Side-chain swaps in an antibody Fv against a gammaproteobacterial periplasmic protein

The target, a periplasmic protein from Gammaproteobacteria: MKKLIAIIALLGFVSFAQANDSFVVNAKFYDDKNLIGSPTLVVNSNEEASVSVDNSYSFALTVTPIDDSTVSLATDLKLGGKHMAPSLVVELGKEASINLDGKELSVLVSKSIS

The starting Fv, with heavy (H:) and light (L:) chains each numbered sequentially: VH: QVQLVQSGAEVKKPGSSVKVSCKASGGTLYDSYVSWVRQAPGQGLEYLGYIIVKSDDTNYNEKFKGRVTITADKSTSTAYMELSSLRSEDTAVYYCARRRGRTRGRPGNEEVWGQGTMVTVSS VL: DVVMTQSPLSLPVTLGQPASISCRSSQSLDLSDGDTRLNWFQQRPGQSPRRLIYKVSNRDSGVPDRFSGSGSGTDFTLKISRVEAEDVGVYYCMQSTFLPFTFGQGTKLEIK

In silico complex, binder last:
């Protein structure tokens, strides 16, 4: 159990359970248009996943399916001494970008193949 | 056509709880998500939260976090909203609204509203 | 929370004339490649709200074509090309991109 949680945080975890969908999340973080990080996470529905880089950023998210093409995202981004935590509805396969005071969070959410 | 029929009006004392029901007639809620919205007398609309009936996943407006609980019973096609620790400012008409999710062979975007349930909180 | 601001709050209109209602959001509702989830609702006196427009410009089923929506970013408009007596009521914009979903304060349309 603890090993599986650590694997999800570093590599992501693909679930085969019918009740739980898995997602691939490509995130990008910009500070005044400079790319700071671009992690890829594999996450199960309703399970928080996170990644951090010391002295750069920390990012956490939870993906919840709404319907076959739409999910809700709860995000938490610490970037350059700023903290932003938007929650939004996005379409699968379409990039969504949010810019607040020169800090940009871009996410692309896809269903995991397995 | 699916219709949403809500439970009757309620009068409550401060500090109590209310549970409003929203039953689908002429169809099912299984492929739907159900939102709850309220309207204080003479005021605008305020979003409370939703439930995705298939998965029981919920989202709540943080303004009501800790006081609102939204549930659904798939077998009776009924959604519920419970608001606890009632205050006089919770006096409002409470609406449920159902939106069918996109599924294979069915278009999404259909939205149906219940008739509203007046909840009066008075001391 | 995203604040939705409507203008005007009161809109007296002569029958047969056009009406226009503005809605502004405190942040852009446009996601790069995604849909803009800006909705318009009508609430007739004594009735439940009814959605008229979704995703900026799409009319719901049974909504007359005299209703149209437009806009992008932070600025959105609902237009009624020729106001009819049945159009009396309160109109709300609502964004469903950011959680929590939020409504404008409403625009009361009346026949003068």
């Amino acid at each position: 159990m603890k090993k599986l949680i650590a694997i999800i945080a570093l590599l992501g975890f693909v679930s085969f359970a019918q009740a739980n969908d898995s997602f691939v999340v490509n995130a990008k973080f910009y500070d005044d248009k400079n790319l700071i990080g671009s992690p890829t996470l594999v996450v199960n529905s309703n399970e928080e996943a996170s990644v951090s880089v010391d002295n750069s950023y920390s990012f956490a998210l939870t993906v919840t399916p709404i319907d076959d093409s739409t999910v809700s995202l709860a995000t938490d981004l610490k970037l350059g001494g700023k903290h932003m935590a938007p929650s939004l509805v996005v379409e699968l396969g379409k990039e969504a970008s949010i810019n607040l005071d020169g800090k940009e969070l871009s996410v692309l959410v896809s269903k995991s193949i397995s | 056509q699916v219709q949403l029929v809500q439970s009757g009006a309620e009068v409550k004392k401060p500090g109590s709880s209310v549970k409003v029901s929203c039953k689908a007639s002429g169809g099912t809620l299984y492929d739907s998500y159900v939102s709850w919205v309220r309207q204080a007398p003479g005021q605008g609309l305020e979003y409370l939260g939703y439930i995705i009936v298939k998965s029981d996943d919920t989202n709540y407006n943080e303004k009501f976090k800790g006081r609102v609980t939204i549930t659904a019973d798939k077998s009776t096609s009924t959604a519920y909203m419970e608001l606890s620790s009632l205050r006089s400012e919770d006096t409002a008409v409470y609406y449920c609204a159902r939106r069918r999710g996109r599924t294979r062979g069915r278009p999404g975007n259909e939205e149906v509203w219940g008739q509203g349930t007046m909840v009066t909180v008075s001391s | 929370d995203v604040v939705m601001t409507q203008s005007p709050l009161s809109l007296p209109v002569t029958l047969g004339q056009p009406a226009s209602i503005s809605c502004r959001s405190s942040q852009s509702l446009d996601l790069s490649d995604g849909d803009t989830r800006l909705n318009w609702f009508q609430q007739r006196p004594g009735q439940s709200p009814r959605r008229l427009i979704y995703k900026v410009s799409n009319r719901d089923s049974g909504v007359p074509d005299r209703f149209s929506g437009s806009g992008s970013g932070t600025d959105f408009t609902l237009k009624i090309s020729r106001v009819e007596a049945e159009d009396v009521g309160v109109y709300y914009c609502m964004q469903s991109t950011f959680l929590p979903f939020t409504f404008g304060q409403g625009t009361k349309l009346e026949i003068k």

Every structure and binding effect described here is a computed prediction, not a measurement.

Round 1. Problem: What do L:R37Y and L:L99I do to the starting design? Solution: They are predicted to be deleterious and are not kept. One swap removes a positive charge and the other moves a side-chain branch, but neither design docks convincingly, so contacts cannot explain the result.

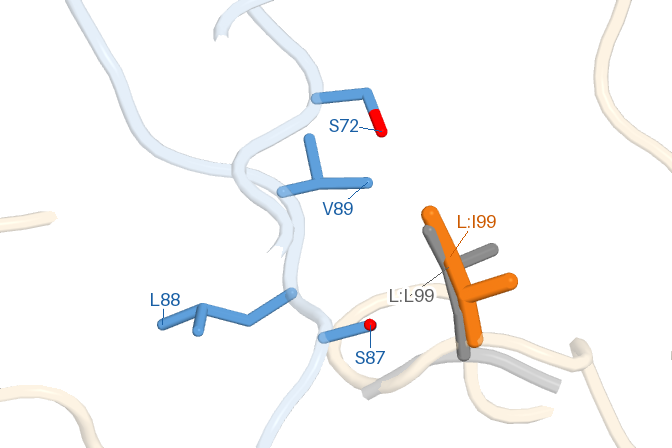
L:L99I near target Ser87, Leu88 and Val89, with the old side chain gray, the new one orange and the target blue. These views use one predicted model apiece and draw its polar contacts as dashes; the text counts only contacts that most of the models share.

Round 2. Problem: How do H:Y50R and L:S96P fare? Solution: The variant comes out behind the start in the prediction. Arginine adds charge to CDR-H2 and proline restricts the CDR-L3 backbone, but without a reliable complex the cause stays open.

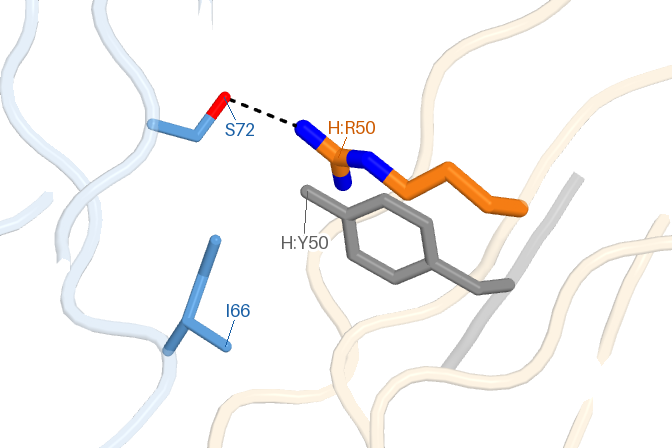
H:Y50R with target Ile66 and Ser72.

Round 3. Problem: What follows from L:D35G with L:L99Q? Solution: The pair is expected to reduce affinity, so the start remains the best design so far. CDR-L1 loses an acid and CDR-L3 becomes more polar, though the Fv's placement is again too uncertain to interpret.

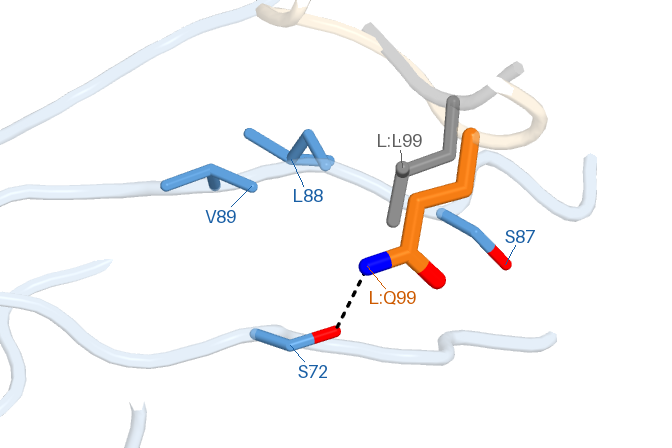
L:L99Q with target Ser72, Ser87, Leu88 and Val89.

Round 4. Problem: What happens when L:L31I exchanges leucine for its isomer? Solution: This swap is expected to enhance affinity greatly and is carried forward. The Fv now has a well-defined position, where L:Ile31 in CDR-L1 rests against target Ala96 and shares a main-chain hydrogen bond with target Ser97. Both lie in a strand, and beta-branched isoleucine may favor the extended backbone that pairs with it. The leucine has no dependable contacts for comparison.

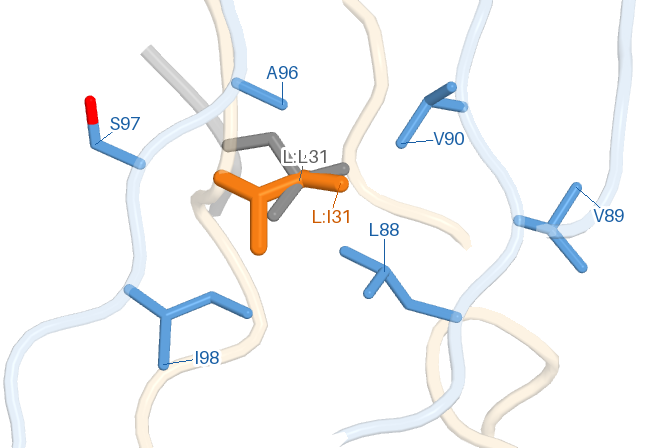
L:L31I with target Ala96, Ser97, Ile98 and nearby residues.

Round 5. Problem: What does the extra methyl group of H:S55T do? Solution: It is predicted to be neutral and is not adopted. Neither serine nor threonine at this CDR-H2 position engages the target consistently. Elsewhere, H:Arg102 gains a main-chain hydrogen bond with target Asp68, while L:Lys55 loses its salt bridge to target Glu91.

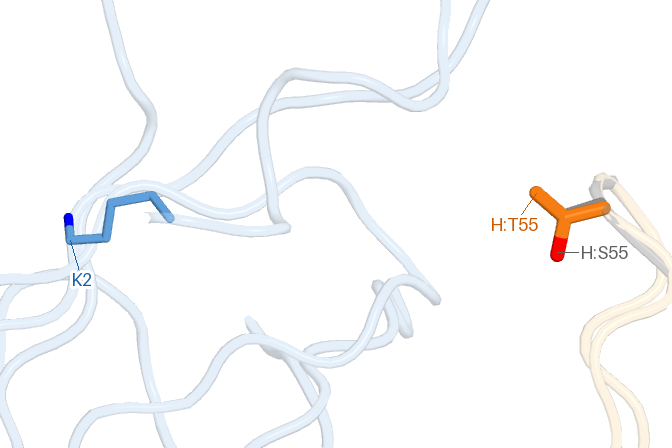
H:S55T with target Lys2.

Round 6. Problem: How does the design respond to H:I52V and H:G101L? Solution: Together they are predicted to be beneficial, and both are kept. H:Val52 lies against target Ile66 as the isoleucine does. In CDR-H3, H:Gly101 only grazes target Asp67, whereas leucine settles against both Ile66 and Asp67. Covering more nonpolar surface plausibly helps, although neither swap is tested alone.

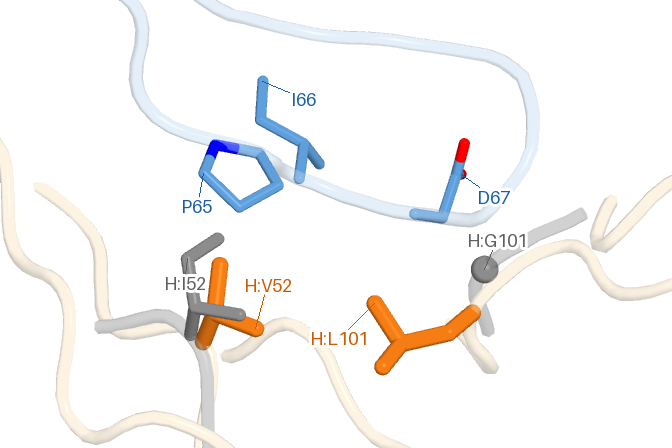
H:I52V and H:G101L with target Pro65, Ile66 and Asp67.

Round 7. Problem: What comes of combining H:R102K, L:F98I and L:L99K? Solution: The trio is predicted to be harmful and is dropped. H:Lys102 keeps arginine's contacts with target Asp67 and Asp68 but lacks its salt bridge to Glu91. L:Ile98 still meets target Leu88 and Ile98. L:Lys99 gains a hydrogen bond to target Ser72 but gives up packing against Leu88 and Val89. Elsewhere, hydrogen bonds to target Asn46, Lys94 and Ser97 disappear, and a new salt bridge from L:Asp35 to Lys94 apparently cannot compensate.

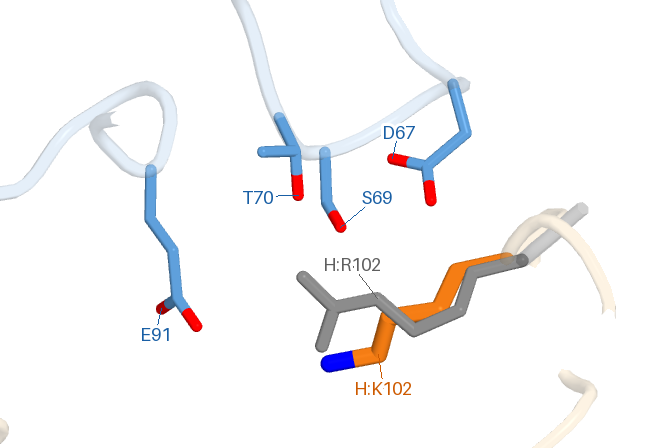
H:R102K with target Asp67, Ser69, Thr70 and Glu91.

Round 8. Problem: Where do H:Y33F, L:R37A and L:L99F leave the design? Solution: It comes out ahead in the prediction and becomes the best design so far. In CDR-H1, H:Phe33 packs against target Ile66, which tyrosine only brushes, and L:Ser32 gains a hydrogen bond to the backbone of target Glu95. Yet L:Ala37 loses arginine's contact with target Val89 and salt bridge to Glu91, while L:Phe99 holds target Ser87 but leaves Leu88 and Val89. These mixed changes do not clearly explain the gain.

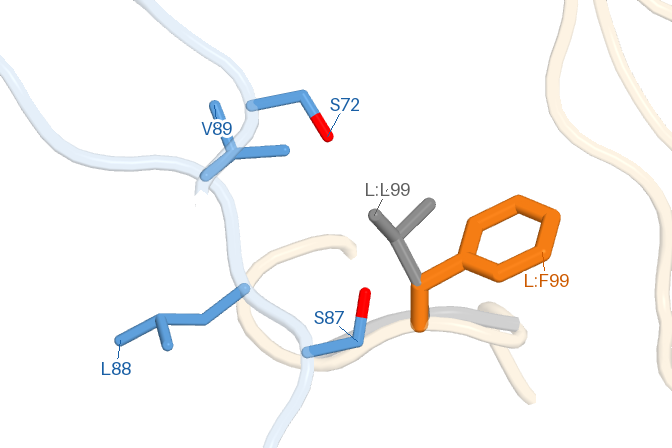
L:L99F with target Ser87, Leu88 and Val89.

Round 9. Problem: What is the effect of H:R102Y with L:F98T? Solution: They are expected to reduce affinity sharply, and neither is retained. The variant has no reliable placement. In the best design so far, H:Arg102 engages target Asp67, Asp68 and Glu91, and L:Phe98 covers target Leu88 and Ile98. Tyrosine removes the charge, and small, polar threonine probably suits that hydrophobic pair poorly.

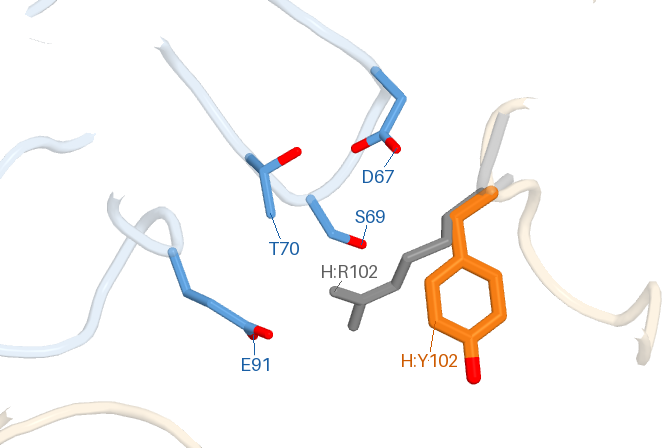
H:R102Y laid onto the earlier design's pose, with target Asp67, Thr70 and Glu91.

Round 10. Problem: How do two amides, H:F33Q and H:R99N, perform? Solution: The pair is predicted to be strongly deleterious and is discarded. The complex becomes uncertain. Glutamine may be too polar to replace phenylalanine beside target Ile66. H:Arg99 only skims target Ile66 and Asp67, but its charge could still matter near that acidic stretch.

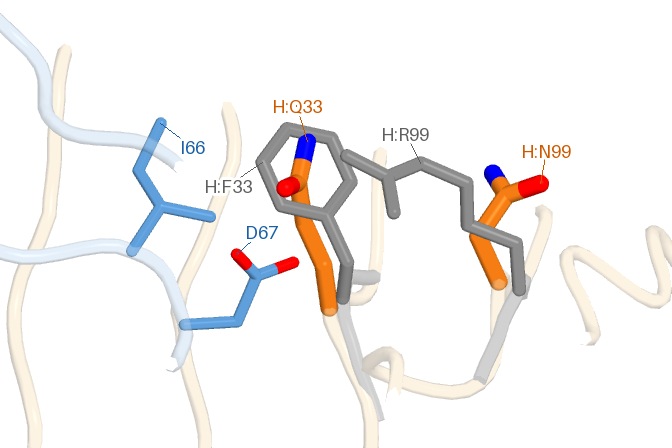
H:F33Q and H:R99N overlaid on the earlier pose, with target Ile66 and Asp67.

Round 11. Problem: What if H:R102Y is paired with H:D57T instead? Solution: This combination is predicted to be harmless, though it is not adopted. H:Thr57 stays against target Thr64 but loses aspartate's hydrogen bond to target Asn46. H:Tyr102 keeps the contacts with target Asp67 and adds packing against Ser69, while losing the bonds to Asp68 and Glu91. Tolerance of tyrosine here suggests, without proving, that L:F98T drives the loss in round 9.

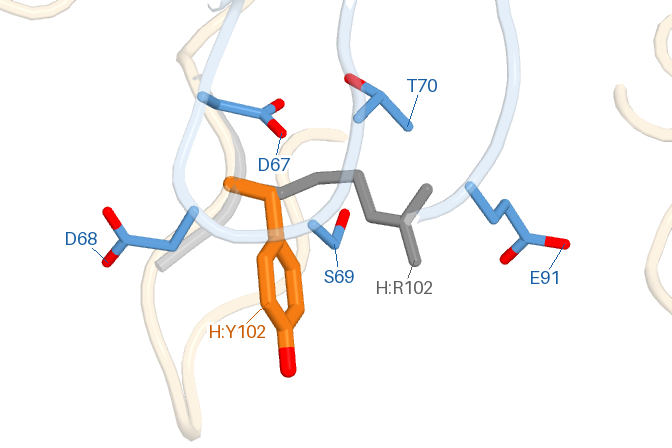
H:R102Y with target Asp67, Asp68, Ser69 and Glu91.

Round 12. Problem: What does L:K55N do on its own? Solution: It comes out far behind in the prediction, so lysine stays. L:Lys55 in CDR-L2 forms a salt bridge with target Glu91, and with neutral asparagine the Fv no longer docks convincingly. Positive charge here may matter more than that particular bridge, whose loss in round 5 brings no net penalty.

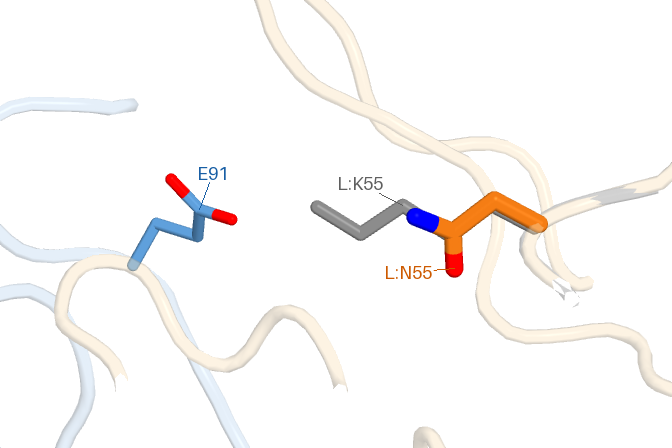
L:K55N placed on the earlier pose, with target Glu91.

Round 13. Problem: How do L:I31T and L:F99N compare with the best design so far? Solution: They are predicted to be very harmful and are set aside. No trustworthy complex remains. L:Ile31 and L:Phe99 each combine packing with a main-chain hydrogen bond, to target Ser97 and Ser87 respectively. Smaller polar side chains may support those pairings poorly, though the two effects cannot be separated.

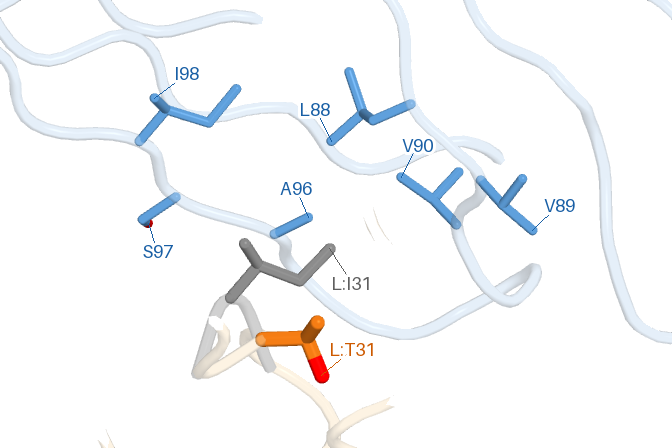
L:I31T superimposed on the earlier pose, with target Ala96, Ser97 and Ile98.

Round 14. Problem: What happens when H:F33L and L:F99L replace two rings with leucine? Solution: The swaps are predicted to be helpful and are carried forward. L:Leu99 keeps the contacts with target Ser87 and regains packing against Leu88 and Val89, whereas H:Leu33 makes less contact with target Ile66 than phenylalanine does. H:Arg102 also gains a salt bridge to target Asp67 and a hydrogen bond to Thr70. These additions may outweigh the looser fit at Ile66.

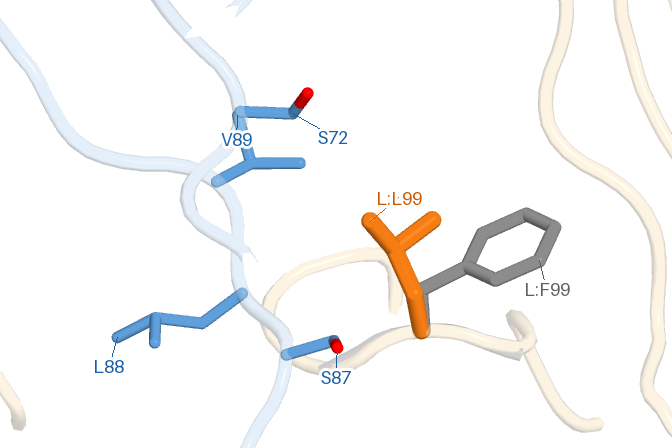
L:F99L with target Ser87, Leu88 and Val89.

Round 15. Problem: What results from H:R102N with L:L99R? Solution: The pair is expected to reduce affinity greatly and is rejected. The variant cannot be placed with confidence. Asparagine lacks the charge and reach with which H:Arg102 bridges target Asp67 and Glu91, and L:Arg99 would bring charge beside hydrophobic target Leu88 and Val89. Either could contribute, although round 11 shows that an uncharged residue at H:102 can be tolerated.

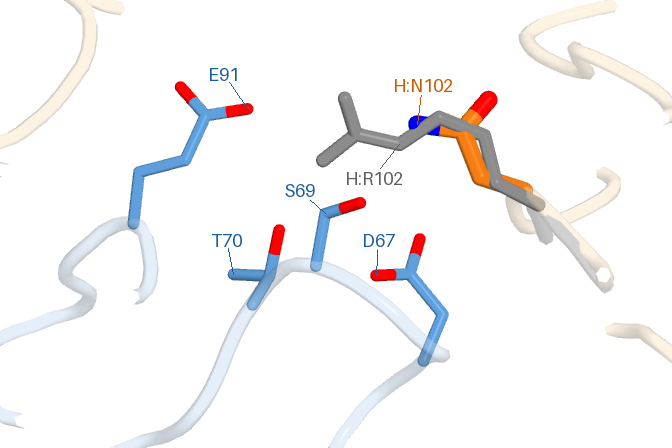
H:R102N laid onto the earlier pose, with target Asp67, Thr70 and Glu91.

The best design overall comes from round 14 and differs from the start by H:Y33L, H:I52V, H:G101L, L:L31I and L:R37A. It comes out far ahead of the start in the prediction, with a confidently modelled interface.

Its sequence: VH: QVQLVQSGAEVKKPGSSVKVSCKASGGTLYDSLVSWVRQAPGQGLEYLGYIVVKSDDTNYNEKFKGRVTITADKSTSTAYMELSSLRSEDTAVYYCARRRLRTRGRPGNEEVWGQGTMVTVSS VL: DVVMTQSPLSLPVTLGQPASISCRSSQSLDISDGDTALNWFQQRPGQSPRRLIYKVSNRDSGVPDRFSGSGSGTDFTLKISRVEAEDVGVYYCMQSTFLPFTFGQGTKLEIK

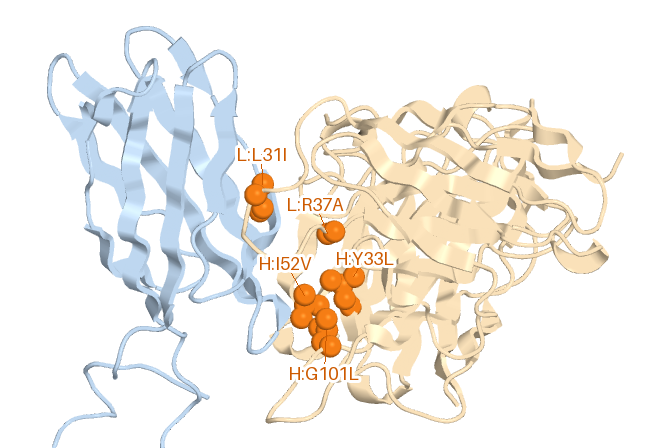
The whole final complex, with the target pale blue, the binder pale orange and side chains that differ from the start as orange spheres.

What does this target want from a binder? From the light chain, the predictions favor hydrophobic packing alongside backbone pairing with the target's strands. Isoleucine at L:31, beside target Ala96 and Ser97, has the clearest support. L:Phe98, L:Leu99 and L:Phe101 cover the patch formed by target Leu88, Val89 and Ile98, while L:Thr97 and L:Leu99 pair with its backbone.

From the heavy chain, they favor nonpolar H:Val52 and H:Leu101 around target Ile66. H:Arg102 suits the acidic target Asp67 and Glu91, although tyrosine is tolerated in one combination. H:Asp57 adds contacts with target Asn46 and Thr64.

The predictions argue against replacing L:Lys55 with asparagine, even though its salt bridge is not among the final contacts. They also disfavor polar or charged replacements at L:31, L:98 and L:99, and the pair of amides at H:33 and H:99, though that evidence comes entirely from combined swaps.